# Nanobody changes against a Rhodospirillales UPF0033 domain-containing protein

Target sequence: MTRSAAYVPDFNVQEEPRIAVLDITTEKCPMTFVRTRLALDGLPPGGLLAVRLKGEEPLKNISRSARALGHTILSDVPQPDGSVVLTLRKKQETPAS

Starting nanobody, numbered sequentially like the target: EVQLVESGGGLVQPGGSLRLSCAASGSSGVIYYPAWYRQAPGKGRELVAGITIGGGPEYADSVKGRFTISRDNAKNTLYLQMNSLRPEDTAVYYCAFSYIDFSALRPTRYWGQGTLVTVSS

Modelled complex:
Amino acid sequence: MTRSAAYVPDFNVQEEPRIAVLDITTEKCPMTFVRTRLALDGLPPGGLLAVRLKGEEPLKNISRSARALGHTILSDVPQPDGSVVLTLRKKQETPAS
Amino acid sequence: EVQLVESGGGLVQPGGSLRLSCAASGSSGVIYYPAWYRQAPGKGRELVAGITIGGGPEYADSVKGRFTISRDNAKNTLYLQMNSLRPEDTAVYYCAFSYIDFSALRPTRYWGQGTLVTVSS
């Protein structure tokens, strides 16, 4: 038996990790990288970005560039329409020694 | 359209165990935060456990060490193994999946209808 009639506000949903979302399926290089980099720059350290992109070249270029900048690729998920969703985590800050 | 169906609830004595299942059907994109919530009568819904992308399972302090969240990606099923159950664990347990909606450029969360767990002598 569900309690649909006594719905409580979703304030506990704030414990869900936030994720920024970017769709660059209509972009061409270098704008695919430029837009992805701008989205990553806007994140706090450790922040998450999901990028929907199309094409092997953008996938490879963005993946290599993100790794070179110290970011982490958490997943890459093909979609039925031929696009790929790439999930990135912005690098964490390392405390100064 | 995503549908989530919970199962595995029931009556159990204190110290007992239950395993909850949540079967997801349909597809609405990339699912990034499968989680279990619970709601005791007259109380708000609270997070019990969730699986973060890349970070693995996270648990509420009240269930840490007693509950284990896991997922079978091949069956698109989320599990919650509940051990050492206590009367205060009595609640309706809900699974929830957040998916990334590229039309809205934000996540959307889907909820199951819940499965009752009663821990009582």
């Amino acid at each position: 038996m569900t309690r649909s009639a006594a719905y409580v506000p979703d304030f506990n949903v704030q414990e869900e990790p936030r994720i920024a979302v970017l769709d660059i399926t209509t972009e061409k290089c270098p704008m695919t990288f430029v837009r992805t980099r701008l989205a990553l720059d806007g994140l706090p350290p450790g922040g998450l970005l999901a990028v929907r992109l199309k094409g092997e070249e953008p996938l490879k270029n963005i993946s290599r560039s993100a790794r070179a900048l110290g970011h982490t690729i958490l997943s890459d998920v093909p979609q039925p329409d031929g696009s790929v969703v790439l999930t990135l985590r912005k690098k964490q800050e390392t405390p100064a020694s | 359209e995503v549908q989530l169906v919970e199962s595995g609830g029931g009556l159990v004595q204190p110290g007992g165990s239950l395993r909850l299942s949540c079967a997801a059907s349909g597809s609405s994109g990339v699912i990034y935060y499968p989680a279990w919530y619970r709601q005791a009568p007259g109380k708000g819904r609270e997070l019990v456990a969730g699986i973060t992308i890349g970070g693995g399972p996270e648990y509420a302090d009240s269930v840490k060490g007693r509950f284990t969240i896991s997922r079978d990606n091949a069956k698109n099923t989320l599990y919650l193994q509940m051990n050492s159950l206590r009367p205060e664990d009595t609640a309706v347990y809900y699974c929830a999946f957040s998916y990334i909606d590229f039309s809205a450029l934000r996540p959307t969360r889907y909820w199951g209808q819940g499965t009752l767990v009663t821990v009582s002598s």

All structures and binding outcomes here are computed rather than measured.

## CDR1 and CDR3 at the target's loop

Where Gly29Val/Tyr32Phe is made, predicted affinity slips. In the starting design, Gly29 grazes target Gln79, while Tyr32 lies against target Glu16 and Ile19 and hydrogen-bonds to the Pro17 backbone. The mutant cannot be placed reliably, so contacts cannot explain the loss.

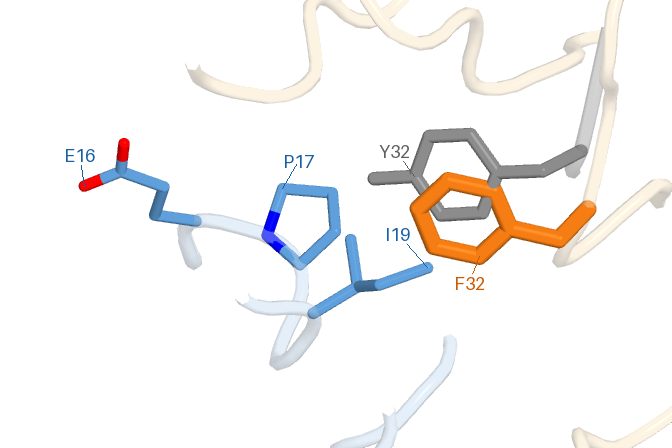
Tyr32Phe near target Glu16, Pro17 and Ile19, with the old side chain gray, the new one orange and target residues blue. The close-ups each come from a single predicted structure, whose polar contacts are dashed; the text counts only contacts that most of the models share.

Judged against the incumbent, the Tyr33Phe/Arg106Tyr mutant's modelled hold is looser. Phe33 keeps target Glu16 but loses Pro17, and Tyr106 gives up arginine's faint touch on target Val21. The binder moves, and either change could be responsible.

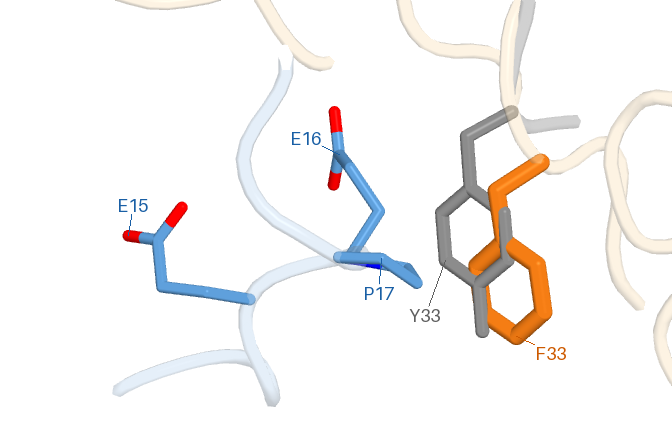
Tyr33Phe beside target Glu15, Glu16 and Pro17.

Ser98Gln makes for a better predicted binder and is carried forward. This CDR3 residue trades a hydrogen bond to target Glu16 for packing against Pro17. The binder resettles: Tyr32 now hydrogen-bonds to target Thr87, and Tyr33 reaches target Asp10. The longer side chain may help through this overall rearrangement.

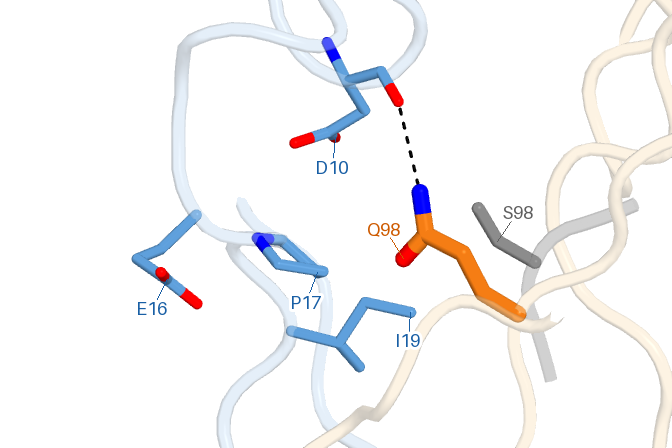
Ser98Gln with target Asp10, Glu16, Pro17 and Ile19.

Arg109Lys yields a looser binder in the prediction. Arg109 only brushes the target around Phe11 to Pro17, whereas Lys109 forms a salt bridge with Glu16. However, the binder shifts, and the new contacts with target Thr87 and Asp10 disappear, which may outweigh the charge pair.

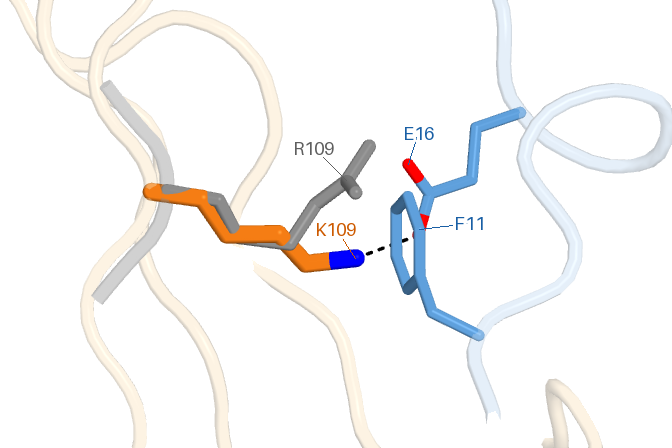
Arg109Lys near target Phe11 and Glu16, with the old binder laid onto the new pose.

Next to the incumbent, the Tyr33Ser/Ile51Val mutant is expected to bind worse. Tyr33 covers target Asp10, Phe11, Ile19 and Leu48, while the small serine keeps only Phe11. Binder position 51 skims target Phe11 either way, so the missing ring is the likelier, though unisolated, cause.

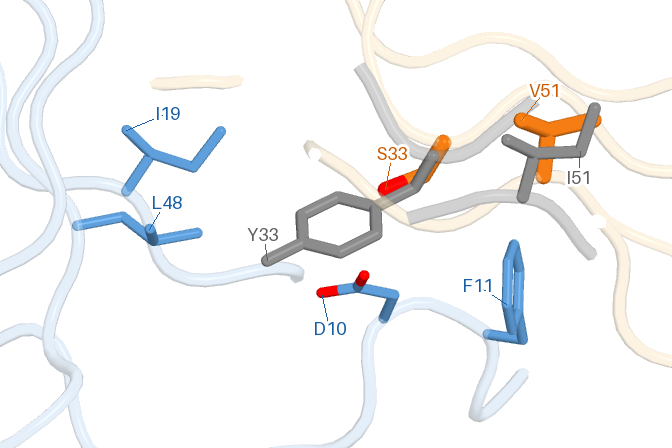
Tyr33Ser/Ile51Val with target Asp10, Phe11, Ile19 and Leu48.

## CDR2 and CDR3 across the strands and loop

With Gly55Ile/Arg106Lys/Arg109Lys, computed affinity climbs, and all three changes stay. In CDR2, Ile55 meets target Leu74 and Arg89, where glycine had no lasting contact. Lys106, like arginine, only grazes target Val21. Lys109 pairs with target Glu16 as the binder moves and Tyr32 regains the Pro17 backbone. Since Arg109Lys lost alone, the added hydrophobic surface of Ile55 is a plausible source of the gain.

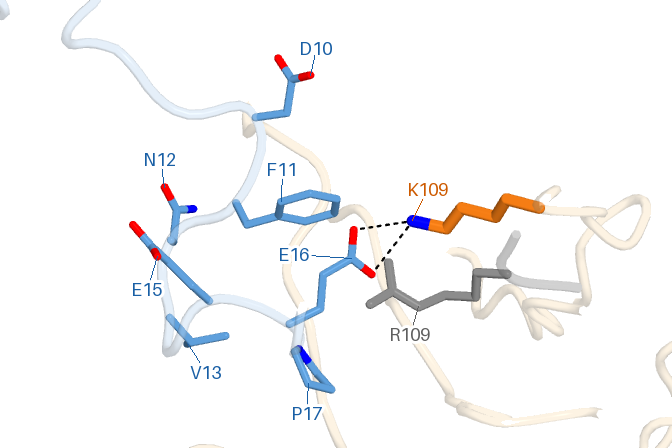
Arg109Lys beside the target stretch from Asp10 to Pro17, including Glu16.

The Leu105Val mutant's predicted hold is neither firmer nor looser, and the incumbent stays. Leu105 only skirts target Val21 and Asp23, and valine makes no consistent contact. There seems to be little to lose here.

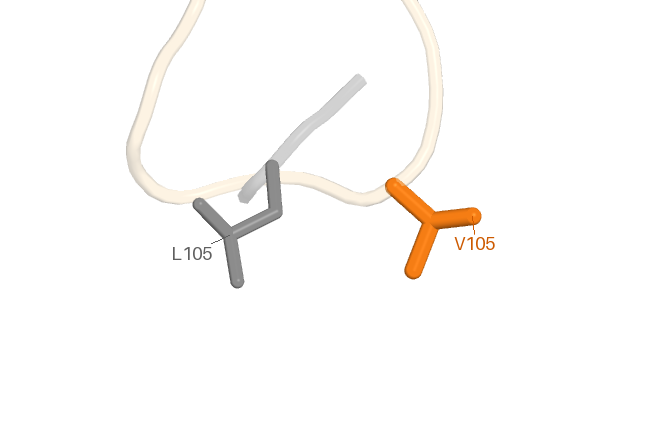
Leu105Val, with the old binder laid onto the new pose and no target residue close enough to draw.

Tyr32Gln/Thr52Ser makes for a much worse modelled binder. Gln32 hydrogen-bonds to target Thr87, giving up tyrosine's Pro17 backbone bond and Ile19 packing. Ser52 loses threonine's light touch on target Pro17 and Leu48, and the binder shifts. A polar bond may be poor compensation for the lost nonpolar surface.

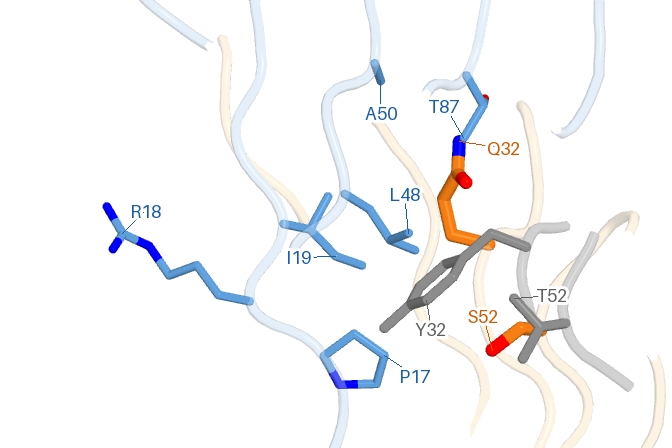
Tyr32Gln/Thr52Ser with target Pro17, Ile19, Leu48 and Thr87.

Phe102Ala/Leu105Trp/Lys109Arg yields a looser predicted binder. In CDR3, Phe102 spans target Val21, Leu22, Asp23, Val51, Arg52 and Val85, whereas alanine offers just a backbone hydrogen bond to Arg52. Trp105 takes over that strand patch, and Arg109 keeps the salt bridge to target Glu16. The binder moves, however, and Tyr32 loses its bond to target Pro17. Supplying the ring from another position may disturb the rest of the fit.

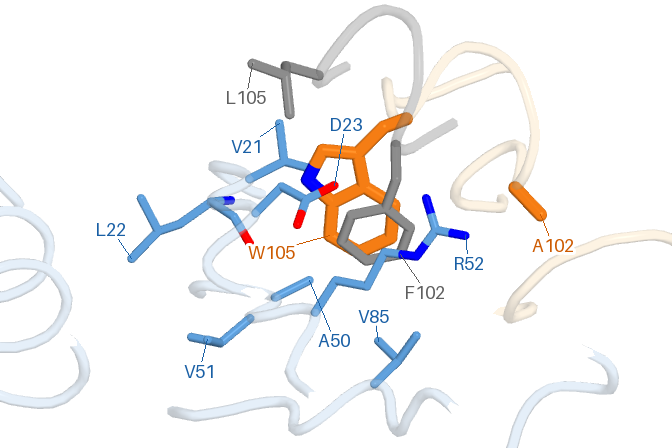
Leu105Trp/Phe102Ala with target Val21, Leu22, Asp23, Arg52 and Val85.

## CDR1 and CDR2 around target Ile19 and Leu74

Next to the incumbent, the Tyr32Lys/Tyr33Phe/Ile100Val mutant binds worse in the model. Lys32 keeps target Ile19 but swaps the Pro17 bond for one to Thr87, and Phe33 adds target Phe11. The shorter Val100 retains target Val21 and Ala50 but loses Ile19. With the binder also repositioned, no single cause stands out.

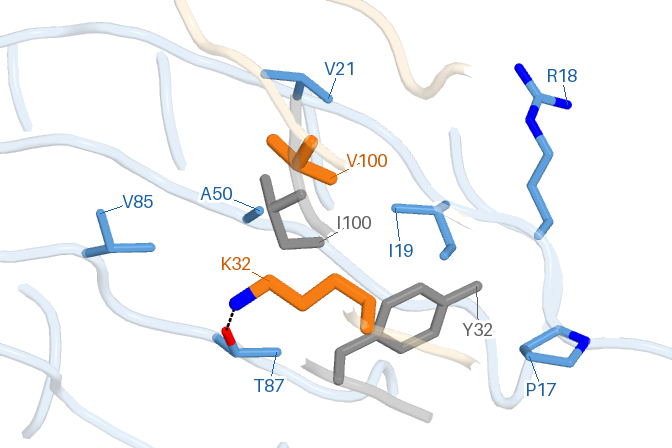
Tyr32Lys/Ile100Val with target Pro17, Ile19, Val21, Ala50 and Thr87.

Where Tyr32Phe/Tyr59Ile is made, predicted affinity climbs sharply, giving a new incumbent. Phe32 forgoes the backbone hydrogen bond and nestles against target Pro17, Arg18, Ile19 and Leu48, a largely nonpolar surface that plausibly suits a ring without a hydroxyl. Binder position 59 has no lasting target contact before or after, though an indirect contribution is possible. The earlier loss with Tyr32Phe may reflect Gly29Val or the different background.

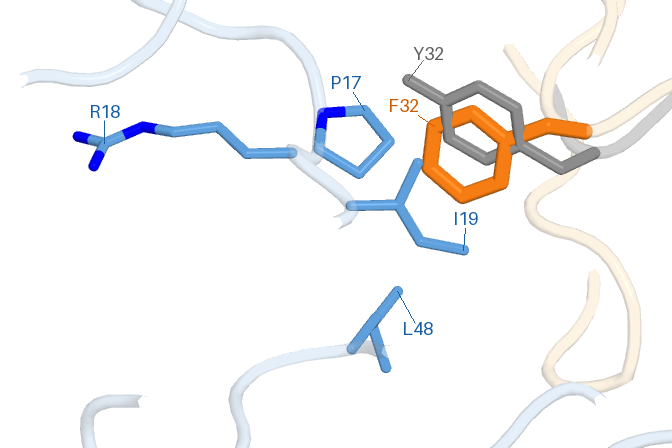
Tyr32Phe with target Pro17, Arg18, Ile19 and Leu48.

Against the incumbent, the Gly54Trp mutant's computed hold is far looser. Gly54 just skims target Leu74, while tryptophan contacts Ile19, Leu74 and Thr87 and hydrogen-bonds to Ser75. Its neighbors suffer: Ile53 loses target Ser75, and Ile55 loses Leu74. The CDR2 loop may need glycine's compactness or backbone freedom.

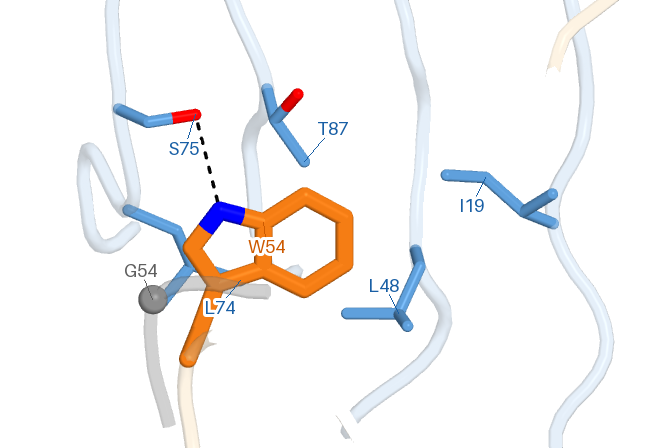
Gly54Trp with target Ile19, Leu74, Ser75 and Thr87.

Gly54Ser/Ile100Val makes for a far worse predicted binder. Ser54 rests against target Leu74, Val100 again loses target Ile19, and the binder shifts so that Phe32 leaves target Pro17 and Arg18. Even a small side chain at 54 may be disruptive, but Val100 could share the cost.

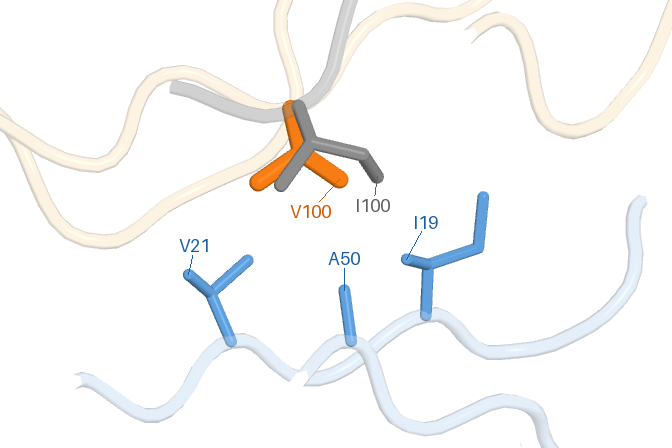
Ile100Val with target Ile19, Val21 and Ala50.

## CDR3 and CDR1 on the strand face

Leu105Arg yields a binder predicted to match the incumbent, which is retained. Arginine brushes target Val21 and forms no salt bridge with nearby Asp23. As with valine, the position appears peripheral enough to tolerate the change.

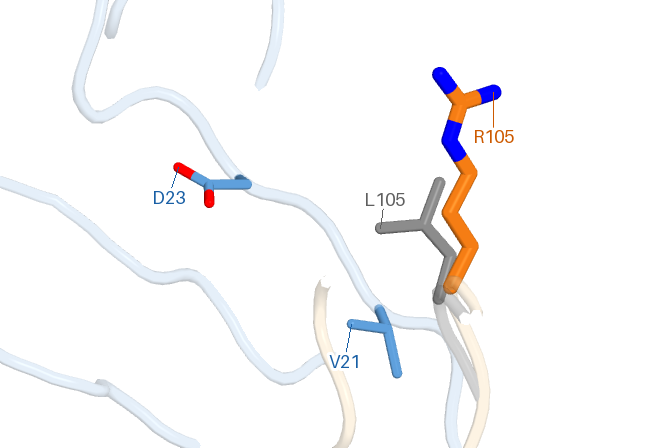
Leu105Arg near target Val21 and Asp23.

The Thr52Ile/Asp101Thr/Phe102Arg mutant is expected to bind far worse than the incumbent. Beforehand, Thr52 rests on target Pro17, Asp101 grazes target Val21, and Phe102 covers its strand patch. No reliable complex emerges afterward. A positive charge on that largely hydrophobic patch, beside target Arg52, could be costly, but this remains conjecture.

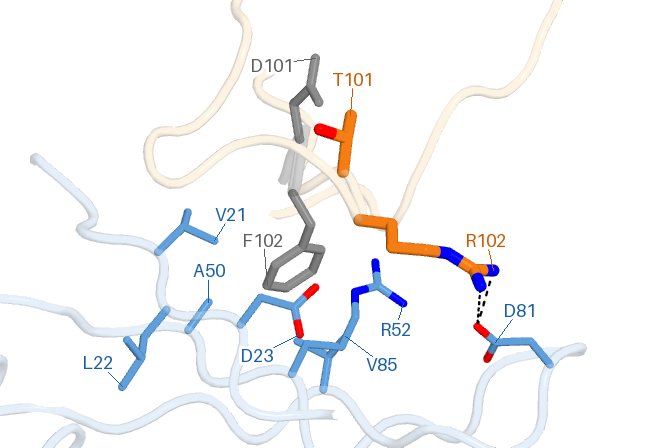
Phe102Arg/Asp101Thr with target Val21, Asp23, Arg52 and Val85.

With Phe102Tyr, modelled affinity drops steeply. Tyrosine leaves target Val21, Leu22, Asp23 and Val51 to lie against Val77, Gln79 and Val85, with a backbone hydrogen bond to Arg52. The binder moves, and Ile53 and Ile55 lose target Ser75 and Leu74, respectively. The added hydroxyl is the only change, suggesting that the original site cannot accommodate it.

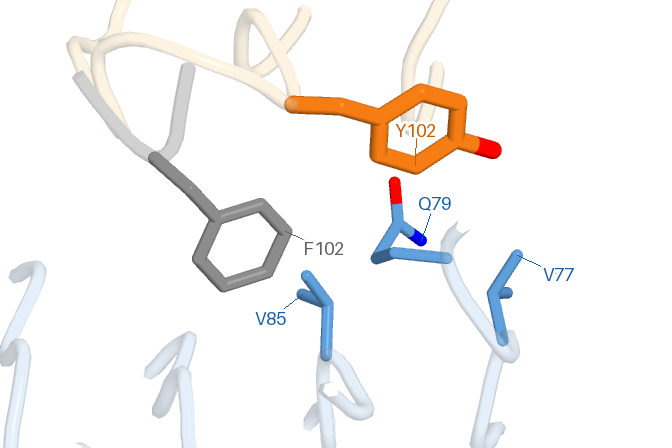
Phe102Tyr near target Val77, Gln79 and Val85, with the old binder laid onto the new pose.

Judged against the incumbent, the Val30Pro/Tyr33Gly/Gly54Val mutant's predicted hold is much looser. Pro30 preserves valine's contacts with target Val77 and Val85. Gly33 loses the ring that lay against target Glu16 and Pro17, and Val54 reaches target Arg89. As the binder shifts, Phe32 leaves target Pro17 and Arg18. Positions 33 and 54 are both suspects, given their other mutants.

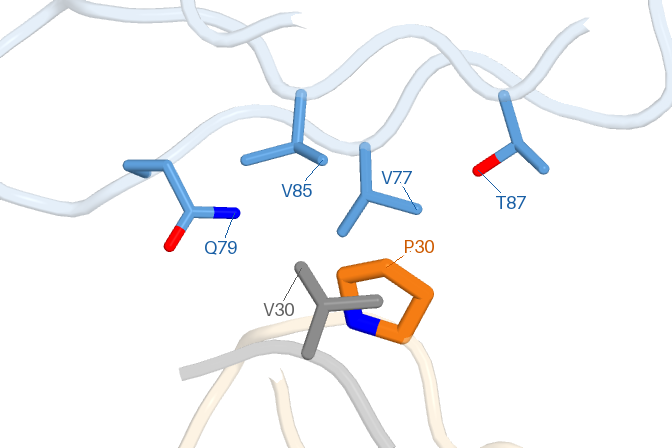
Val30Pro with target Val77, Gln79, Val85 and Thr87.

## The whole interface

The best design carries Tyr32Phe/Gly55Ile/Tyr59Ile/Ser98Gln/Arg106Lys/Arg109Lys. It has a confidently modelled interface and is predicted to bind far better than the start.

Final sequence: EVQLVESGGGLVQPGGSLRLSCAASGSSGVIFYPAWYRQAPGKGRELVAGITIGIGPEIADSVKGRFTISRDNAKNTLYLQMNSLRPEDTAVYYCAFQYIDFSALKPTKYWGQGTLVTVSS

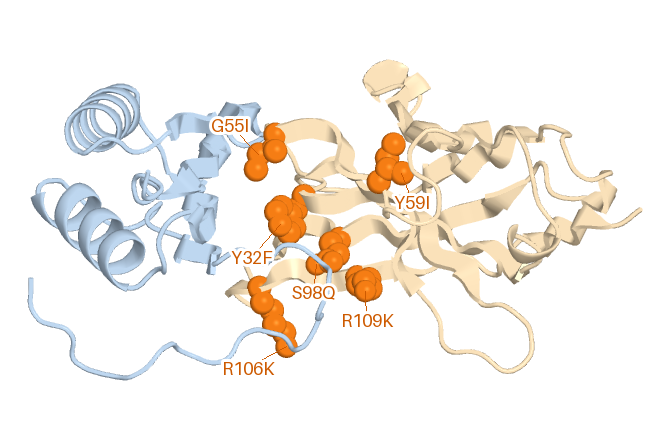
The final complex, with the target pale blue, the binder pale orange and side chains that differ from the start as orange spheres.

The predictions favor hydrophobic coverage of the target's strands. Phe102 occupies the patch around target Val21, Val51, Arg52 and Val85, and Ile100 spans target Ile19, Val21 and Ala50. Val30 meets target Val77 and Val85, while Ile55 reaches target Leu48, Leu74 and Arg89.

At the target's loop, they favor aromatic rings, with Phe32 against Pro17 to Ile19 and Tyr33 against Glu16 and Pro17. Target Glu16 takes polar partners: hydrogen bonds from Gln98 and framework Tyr37, and a salt bridge from Lys109, although that lysine does not help when introduced alone.

The predictions argue against replacing binder Phe102, even with tyrosine, and against bulk at Gly54. Mutants with polar residues at 32, small ones at 33 or valine at 100 also fare worse, always alongside other changes. Position 105 tolerates valine or arginine. Throughout, a new contact is a doubtful gain if it displaces those the binder already makes.